A binder for this site on UPF0235 protein EU538_03895, from a Thorarchaeota archaeon, faces a mixed chemical problem. It must cover nonpolar side chains on β-strands while accommodating polar backbone groups and the acidic residues of neighboring loops. All structures and outcomes here are computational predictions, untested by experiment.

Target sequence: MIDEAIWKGDAGTFVRVVVKTQSREEELIAGVLPRFVEINLHSPARKGKANKELLKRFSDVVGCMMSEIAIASGHKSPEKILLIAGRDAEEIREILLENV

Starting nanobody: QVQLVESGGGLVQTGGSLRLSCAASGRTSSIAAMGWFRQAPGKEREFVSSIFFETGTKFYANSVKGRFTISRDNAKNTVYLQMNSLKAEDTAVYYCAAAPDGYLDDLGRGGGAYWGQGTQVTVSS

Predicted structure:
Amino acid sequence: MIDEAIWKGDAGTFVRVVVKTQSREEELIAGVLPRFVEINLHSPARKGKANKELLKRFSDVVGCMMSEIAIASGHKSPEKILLIAGRDAEEIREILLENV
Amino acid sequence: QVQLVESGGGLVQTGGSLRLSCAASGRTSSIAAMGWFRQAPGKEREFVSSIFFETGTKFYANSVKGRFTISRDNAKNTVYLQMNSLKAEDTAVYYCAAAPDGYLDDLGRGGGAYWGQGTQVTVSS
Repeated sequence: MIDEAIWKGDAGTFVRVVVKTQSREEELIAGVLPRFVEINLHSPARKGKANKELLKRFSDVVGCMMSEIAIASGHKSPEKILLIAGRDAEEIREILLENV
Repeated sequence: QVQLVESGGGLVQTGGSLRLSCAASGRTSSIAAMGWFRQAPGKEREFVSSIFFETGTKFYANSVKGRFTISRDNAKNTVYLQMNSLKAEDTAVYYCAAAPDGYLDDLGRGGGAYWGQGTQVTVSS
């Protein structure tokens, strides 16, 4: 069990997120905690709307293409793991912290 | 509840090509991703490639990027691994893996819930 919010694996960099749907907060990144990144999404948690918003906005924040990111775990859960092709975990952590 | 059947392994010279296939059967509608892992003698199993079904996003280990291509036939619940420019270090047993949502550890650690029997790929120099 990985006990970090952001870690490097063979496939790329993994990010554990906890999403809040139907949020009025404008900022995507609510906080970077030891075990997860808190995410604000405007969309409701149904018909894939929140997942689509998550991938688009998260990819924009970290500067990757939509073809380089996926939800690796938790498609139907507020607790998800994202996978980003290539990138370094420390690089991703720094970017997310800059966007809190 | 999901069975995976691999095929396409064999013996090939360096620089050659092979195409692995993995057909999924059973309760396949719950599968969120499929991928390939490999294990050489005396080494730990390692990630090779994966494809996530929702977006079609594909991932590759650095050691195979540019040489291997993963693809999916949605109608047949089959994934393929096209392996080109094969090297001696690609010699391994290749395993297909599938992961339903909710079972996901990362596929990069070999966290699939279902595994095939493996198919041997041997690259002679």

At the start, the binder's CDR2 lies against the target's strands around A70 and L83. Its framework residue F47 meets target D10 and A11, and its CDR3 residue D101 hydrogen-bonds to target G74 and H75. Each mutant is made from and compared with the best design so far, called the parent. All substitutions are in the binder.

## Mutant 1

The substitutions are T to P at position 57, D to Q at 106 and R to P at 109. T57 touches target A70 and hydrogen-bonds to the I69 backbone; the two CDR3 residues lack stable contacts. Computed binding goes down. P57 still touches A70, but proline cannot donate a hydrogen bond, which may contribute to the loss.

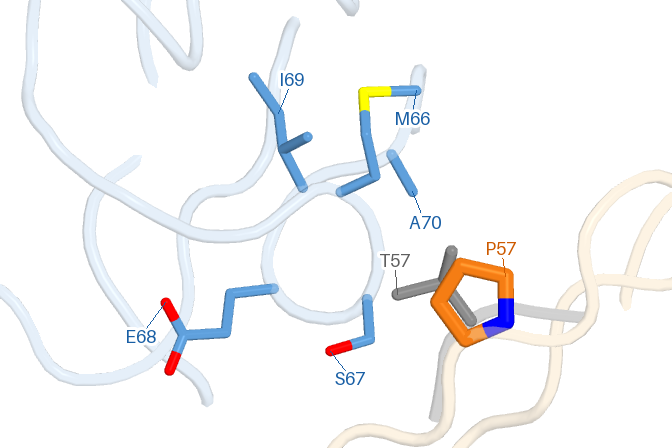
T to P at position 57, with the old side chain gray, the new one orange and target residues, including I69 and A70, blue. Each close-up shows one of several predicted models, with close polar atoms joined by dashes; only those that persist from model to model count as bonds in the text.

## Mutant 2

This mutant combines F to N at position 59, L to I at 104 and D to E at 106. Only F59, in CDR2, engages the target, covering E68, I69, A70, L83 and A85. Computed binding falls sharply, and no reliable complex emerges. Asparagine is probably too small and polar for this patch, although the CDR3 changes may also matter.

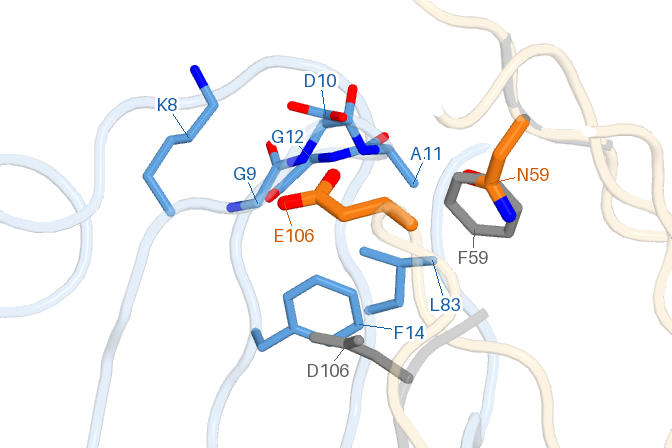
F to N at position 59 and D to E at 106, overlaid on the parent's pose near target D10, A11 and L83.

## Mutant 3

Two CDR3 residues without lasting target contacts change: L to W at position 104 and G to L at 108. Computed binding stays about level, and the parent is retained. Neither larger side chain settles on the target, so the added bulk apparently goes unused.

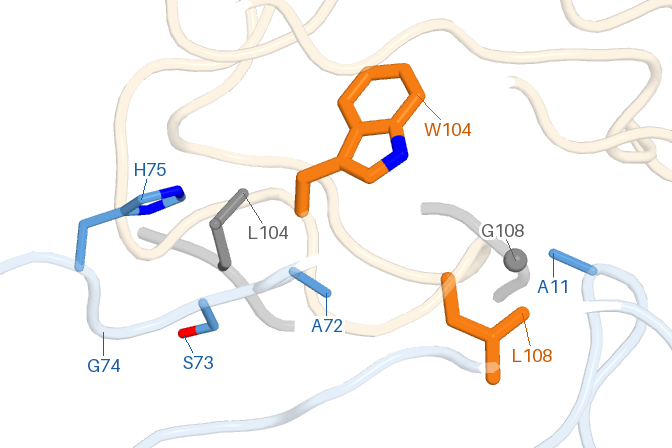
L to W at position 104 and G to L at 108, with target A11 and A72 to H75.

## Mutant 4

The same unengaged pair now changes by L to I at position 104 and G to T at 108. Computed binding goes down steeply. The binder has no dependable placement, and the parent's contacts do not explain why.

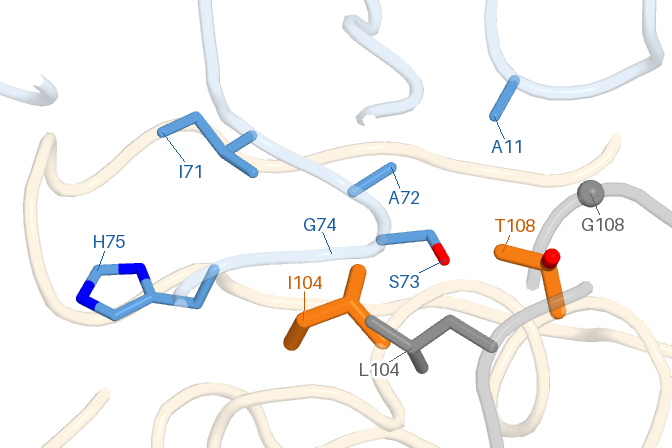
L to I at position 104 and G to T at 108, with target A11 and I71 to H75.

## Mutant 5

F to D at position 59 replaces the ring over target A70, L83 and A85, while L to F at 104 and D to N at 106 alter noncontacting residues. The result is a large drop in computed binding, with no credible complex. Burying a carboxylate against nonpolar side chains is costly, making D59 a likely contributor.

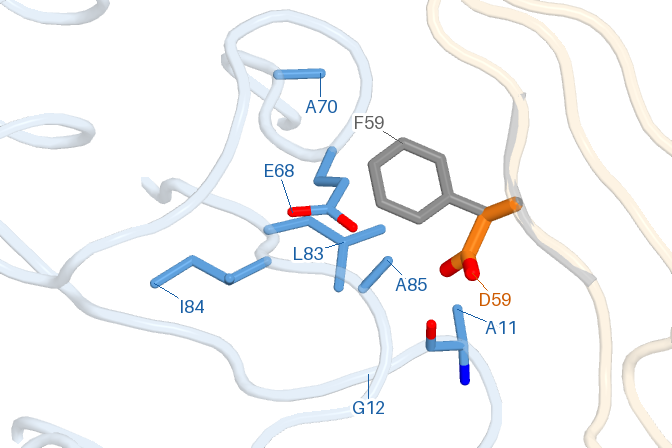
F to D at position 59, overlaid on the parent's pose beside target A70, L83 and A85.

## Mutant 6

A to S at position 32, in CDR1, accompanies D to I at 106. A32 only grazes target H75, and D106 has no regular partner. Computed binding goes far down. The binder's placement becomes uncertain, which such sparse contacts cannot account for.

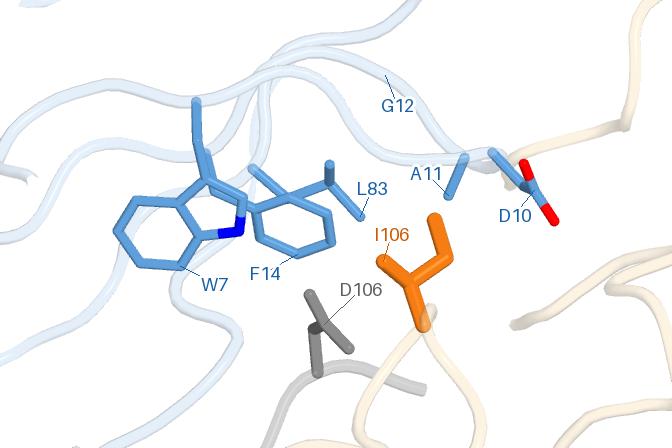
D to I at position 106, overlaid on the parent's pose near target W7, D10 and F14.

## Mutant 7

Here E to F at position 54 joins L to D at 104. E54, in CDR2, hydrogen-bonds to target H75, whereas L104 holds no contact. Computed binding drops heavily, leaving no well-defined complex. Phenylalanine cannot make glutamate's side-chain hydrogen bonds, a plausible cause that cannot be separated from the new charge at 104.

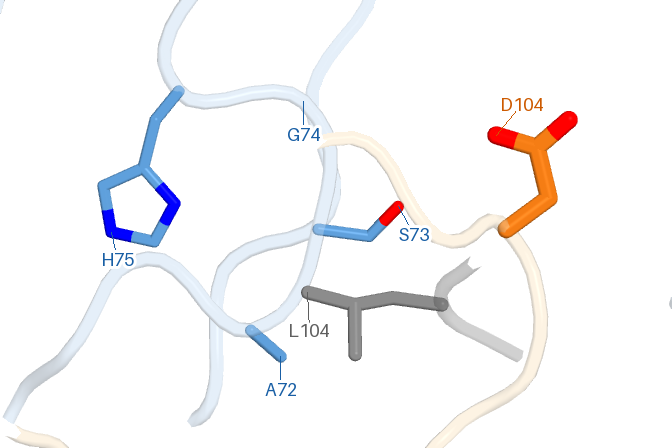
L to D at position 104, with target A72 to H75.

## Mutant 8

L to A at position 104 and D to T at 106 replace two residues with no persistent hold on the target. Computed binding declines. A104 rests on target A72 and forms a backbone-to-backbone hydrogen bond with it, while binder F59 gains target A11 but loses E68 and I69. The disturbance to CDR2 may outweigh the new bond.

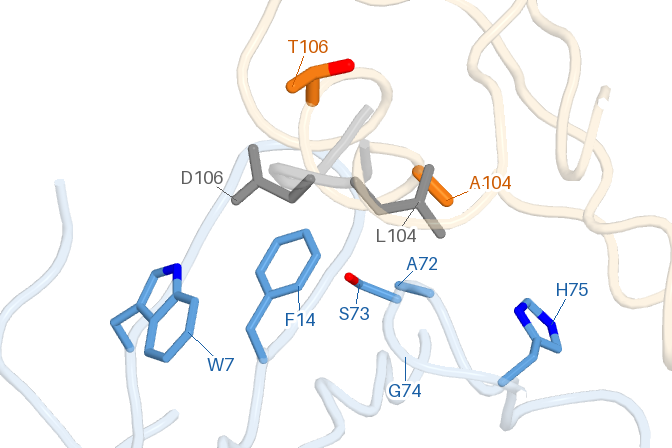
L to A at position 104 and D to T at 106, with target W7, F14 and A72.

## Mutant 9

F to S at position 59 changes the residue covering target A70, L83 and A85, and L to N at 104 changes one without a stable partner. Computed binding goes down markedly, and the complex cannot be modelled with confidence. Serine probably leaves the nonpolar patch uncovered, though its effect is not isolated.

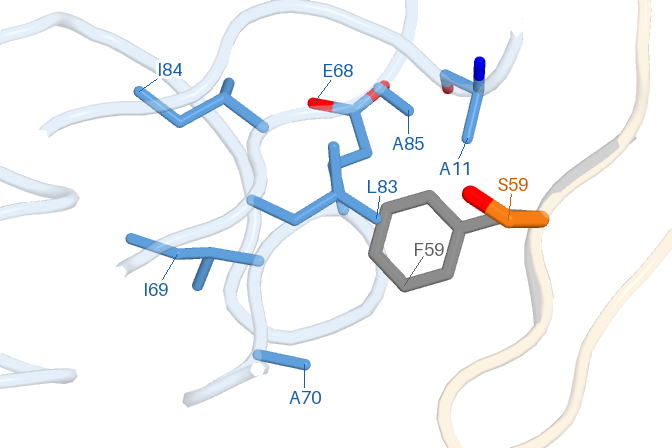
F to S at position 59, overlaid on the parent's pose beside target A70, L83 and A85.

## Mutant 10

The substitutions are F to Y at position 52, A to P at 99 and L to P at 107. F52, in CDR2, lies against target A70, I71, A72 and L83; the CDR3 pair makes no sustained contact. Computed binding goes up, and this mutant becomes the parent.

Y52 retains only A70 and A72, and neither proline engages the target. Packing against target E68 and I69 passes from binder F59 to T57, and binder D101 stops packing against target H75. The prolines might restrict CDR3 usefully, but no single substitution can be credited.

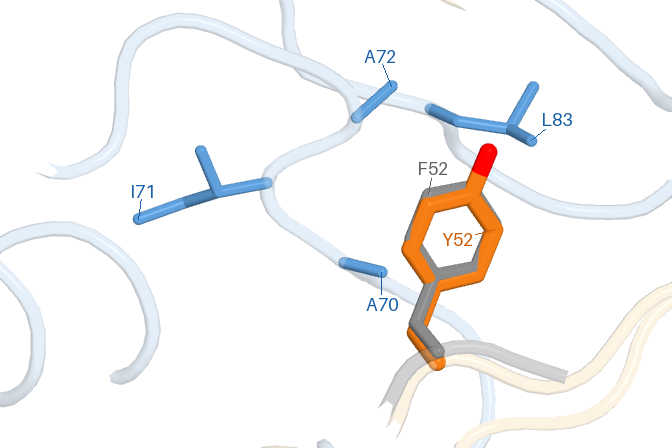
F to Y at position 52, with target A70, I71, A72 and L83.

## Mutant 11

L to I at position 104 is paired with D to F at 105. L104 has no settled contact, and D105 just brushes target F14. Computed binding rises greatly, and both substitutions are carried forward.

The binder shifts, placing I104 against target F14 and I81, while F105 remains at the fringe of F14. Binder F37 gains contact with target D10, binder Y52 with target L83, and binder E54 hydrogen-bonds to target H75. Nonpolar burial and removal of a charge may both help. I104 also appears in mutants 2 and 4, so any benefit seems to depend on the surrounding sequence.

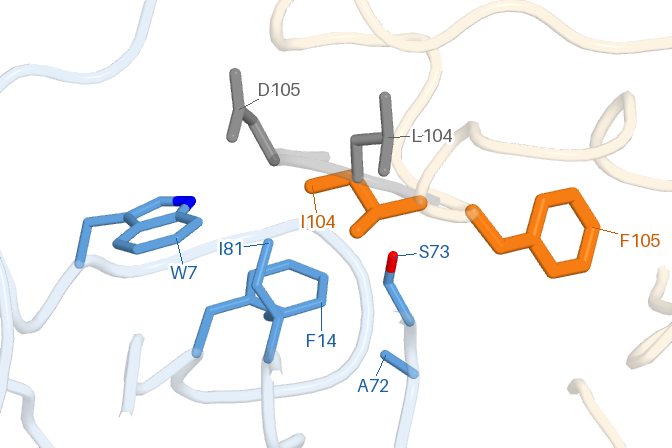
L to I at position 104 and D to F at 105 near target F14 and I81, with the old binder overlaid on the new pose.

## Mutant 12

K to L at position 58 comes with P to L at 107, which restores the starting residue. K58 skims target S67, and P107 skims target D10. Computed binding goes up, making this the new parent.

L58 stays marginal, but the L107 backbone hydrogen-bonds to target D10, plausibly through the amide hydrogen that proline lacks. Binder I104 adds target A72, and binder D106 gains packing against D10 as binder F37 loses it. The hydrogen bond from binder R109 moves from the target backbone at K8 to that at E4. These changes point toward position 107 without excluding a role for 58.

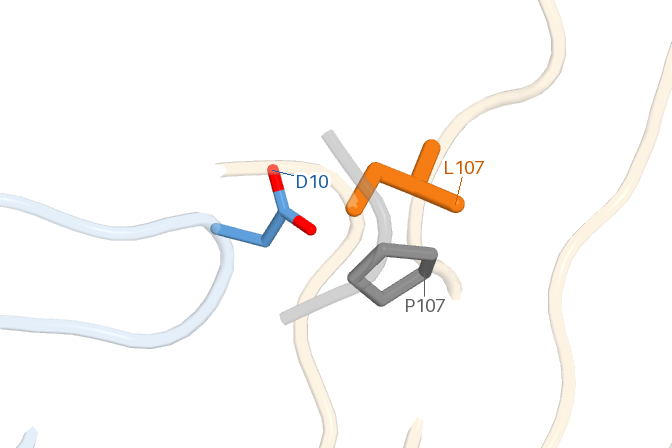
P to L at position 107, with target D10.

## Mutant 13

This mutant carries Y to V at position 52, F to W at 105 and D to M at 106. Y52 covers target A70, A72 and L83, and F105 grazes target F14. D106 now meets target G9, D10 and F14, hydrogen-bonding to the D10 backbone despite their like charges. Computed binding plunges, and no trustworthy arrangement is found. Losing both an aromatic ring and a hydrogen-bonding carboxylate is a likely explanation.

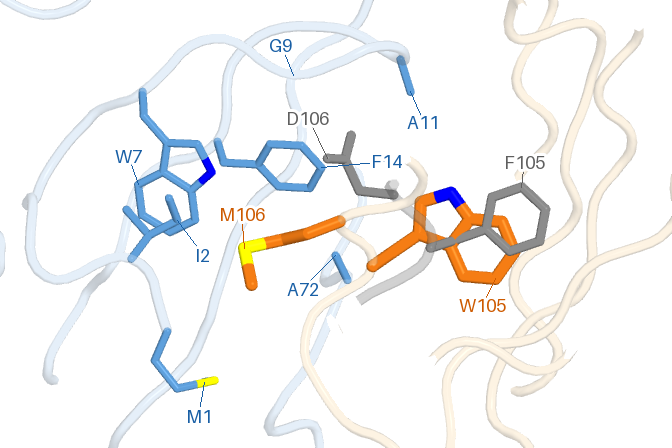
D to M at position 106 and F to W at 105, with target W7, G9 and F14.

## Mutant 14

Three packing residues change: Y to L at position 52, F to Y at 59 and I to F at 104. Y52 and F59 share target A70 and L83, while I104 touches target F14, A72 and I81. There is a steep fall in computed binding, with no reliable placement. Since all three remain largely nonpolar, shape may matter as much as hydrophobicity.

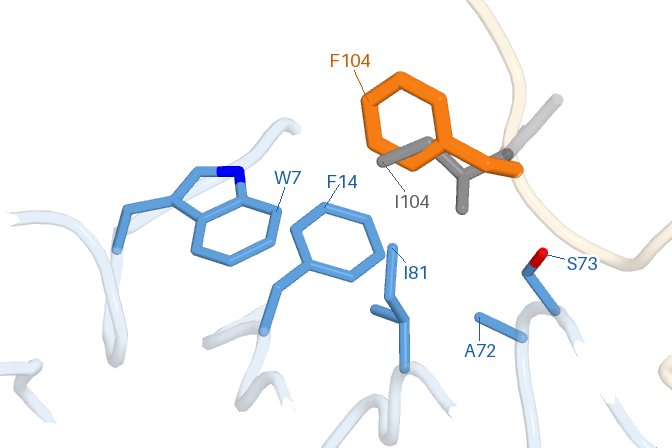
I to F at position 104, overlaid on the parent's pose near target F14, A72 and I81.

## Mutant 15

F to W at position 59 accompanies G to A at 102. F59 spans target A11, E68, A70, L83 and A85, and G102 scarcely reaches target S73. Computed binding goes down sharply, and the docking is uncertain. The indole may be too large, or alanine may restrict a backbone shape that CDR3 needs.

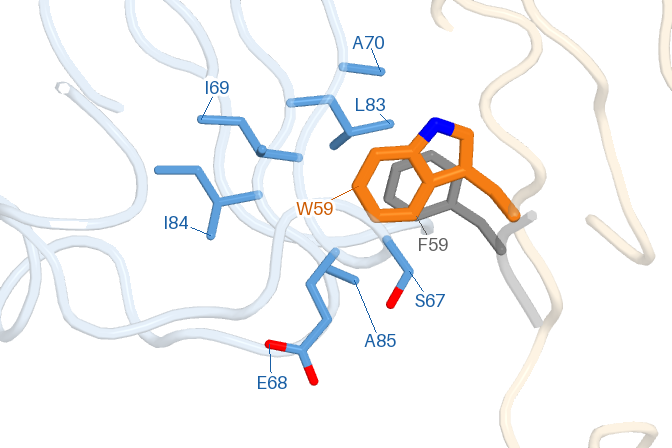
F to W at position 59, with target E68, A70, L83 and A85.

## Mutant 16

The substitutions are T to V at position 57 and F to M at 59. T57 lies along target E68 to A70 and hydrogen-bonds to the I69 backbone, next to the patch under F59. Computed binding drops far below the parent's.

V57 touches target S67, I69 and A70 but has no hydroxyl for the bond. M59 keeps target L83 and A85 while losing A11 and A70. Binder D106 also gives up target G9 and D10 for a hydrogen bond to W7. Nonpolar contact alone seems a poor replacement for the hydroxyl and ring.

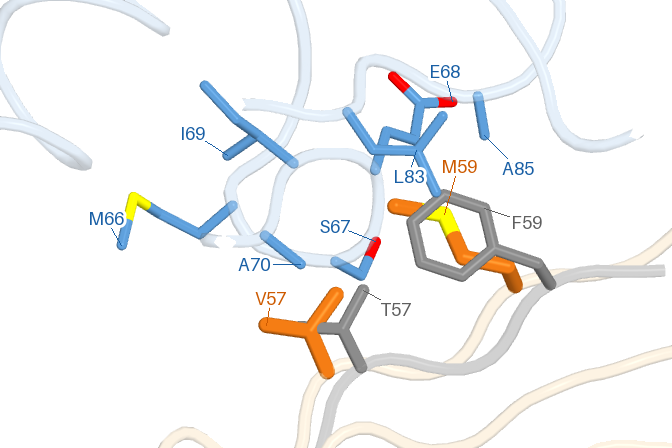
T to V at position 57 and F to M at 59, with target I69, A70, L83 and A85.

## Mutant 17

L to K at position 107 joins R to K at 109. The L107 backbone bonds to target D10, while R109 rests against target E4 and W7 and bonds to the E4 backbone. Computed binding goes down. K107 hardly reaches D10, K109 has no stable contact, and binder D106 loses its packing against D10. Lysine keeps the charge at 109, so arginine's flat guanidinium group may be what suits that position.

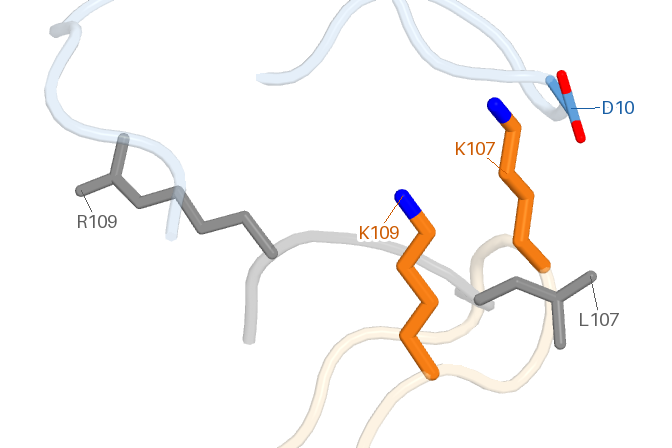
L to K at position 107 and R to K at 109, with target D10 and the old binder overlaid on the new pose.

## Mutant 18

This mutant combines E to M at position 54, F to M at 59 and L to I at 107. In the parent, E54 hydrogen-bonds to target N51, F59 covers the patch around target L83, and L107 bonds to target D10. Computed binding falls by a wide margin, without a convincing complex. Loss of the carboxylate and the ring could each contribute.

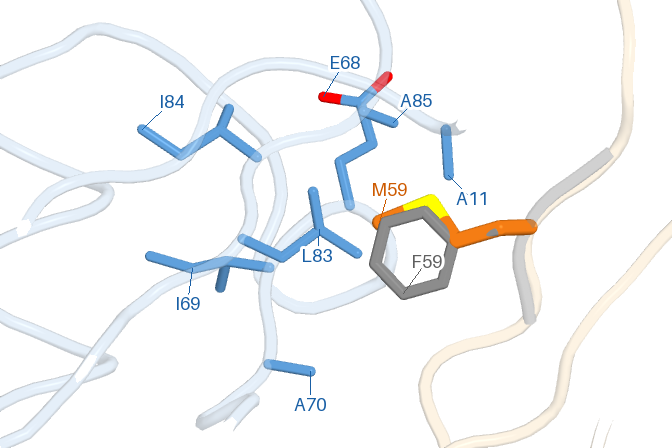
F to M at position 59, overlaid on the parent's pose beside target A70, L83 and A85.

## Mutant 19

T to V at position 55 and Y to S at 103 alter two peripheral residues. T55 lightly touches target L55, I69 and A70, and Y103 brushes target A72 and S73. Computed binding goes down substantially. Both replacements stay peripheral, yet binder D106 loses packing against target G9 and D10, and binder R109 loses its bond to target E4. An indirect effect on loop shape is possible, but the local contacts offer no explanation.

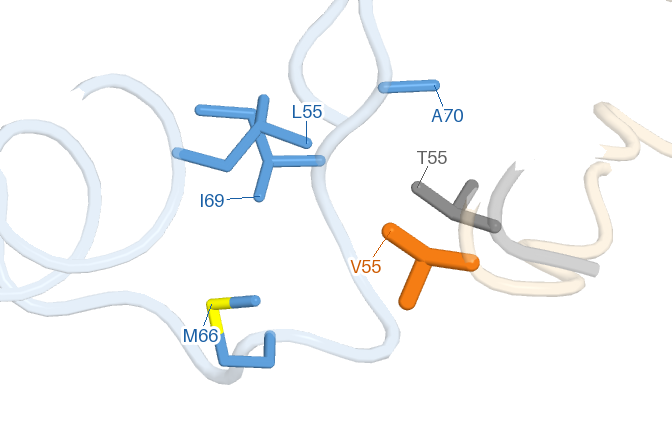
T to V at position 55, with target L55, M66, I69 and A70.

## What the predictions favor

The best design is mutant 12, with computed binding far above the start and a confidently predicted interface. It carries F to Y at position 52, K to L at 58, A to P at 99, L to I at 104 and D to F at 105.

Final sequence: QVQLVESGGGLVQTGGSLRLSCAASGRTSSIAAMGWFRQAPGKEREFVSSIYFETGTLFYANSVKGRFTISRDNAKNTVYLQMNSLKAEDTAVYYCAAPPDGYIFDLGRGGGAYWGQGTQVTVSS

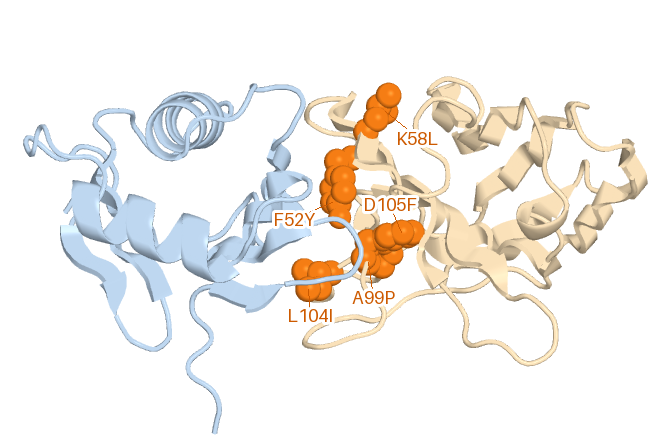
The final complex, with the target pale blue, the binder pale orange and side chains that differ from the start shown as orange spheres.

The predictions favor aromatic cover over target A70 and L83, supplied by binder Y52 and F59. Binder I104 extends this with a branched aliphatic side chain against target F14, A72 and I81, while framework F47 meets target D10 and A11. Hydrogen bonds surround this core: binder T57 supplies a hydroxyl to the target backbone at I69, and binder E54 pairs with target N51. In CDR3, D106 and the L107 backbone hold target D10, and R109 reaches target E4 and W7.

Computed binding falls sharply in every mutant that replaces F59, even with another aromatic residue. The predictions also argue against removing the hydroxyl at 57, the carboxylates at 54 and 106 or the arginine at 109, and against assuming that lightly contacting loop residues are free to change. Because the substitutions come in groups, these preferences are inferences, but together they favor a closely fitted nonpolar core bordered by hydrogen bonds, several of them to the target's backbone.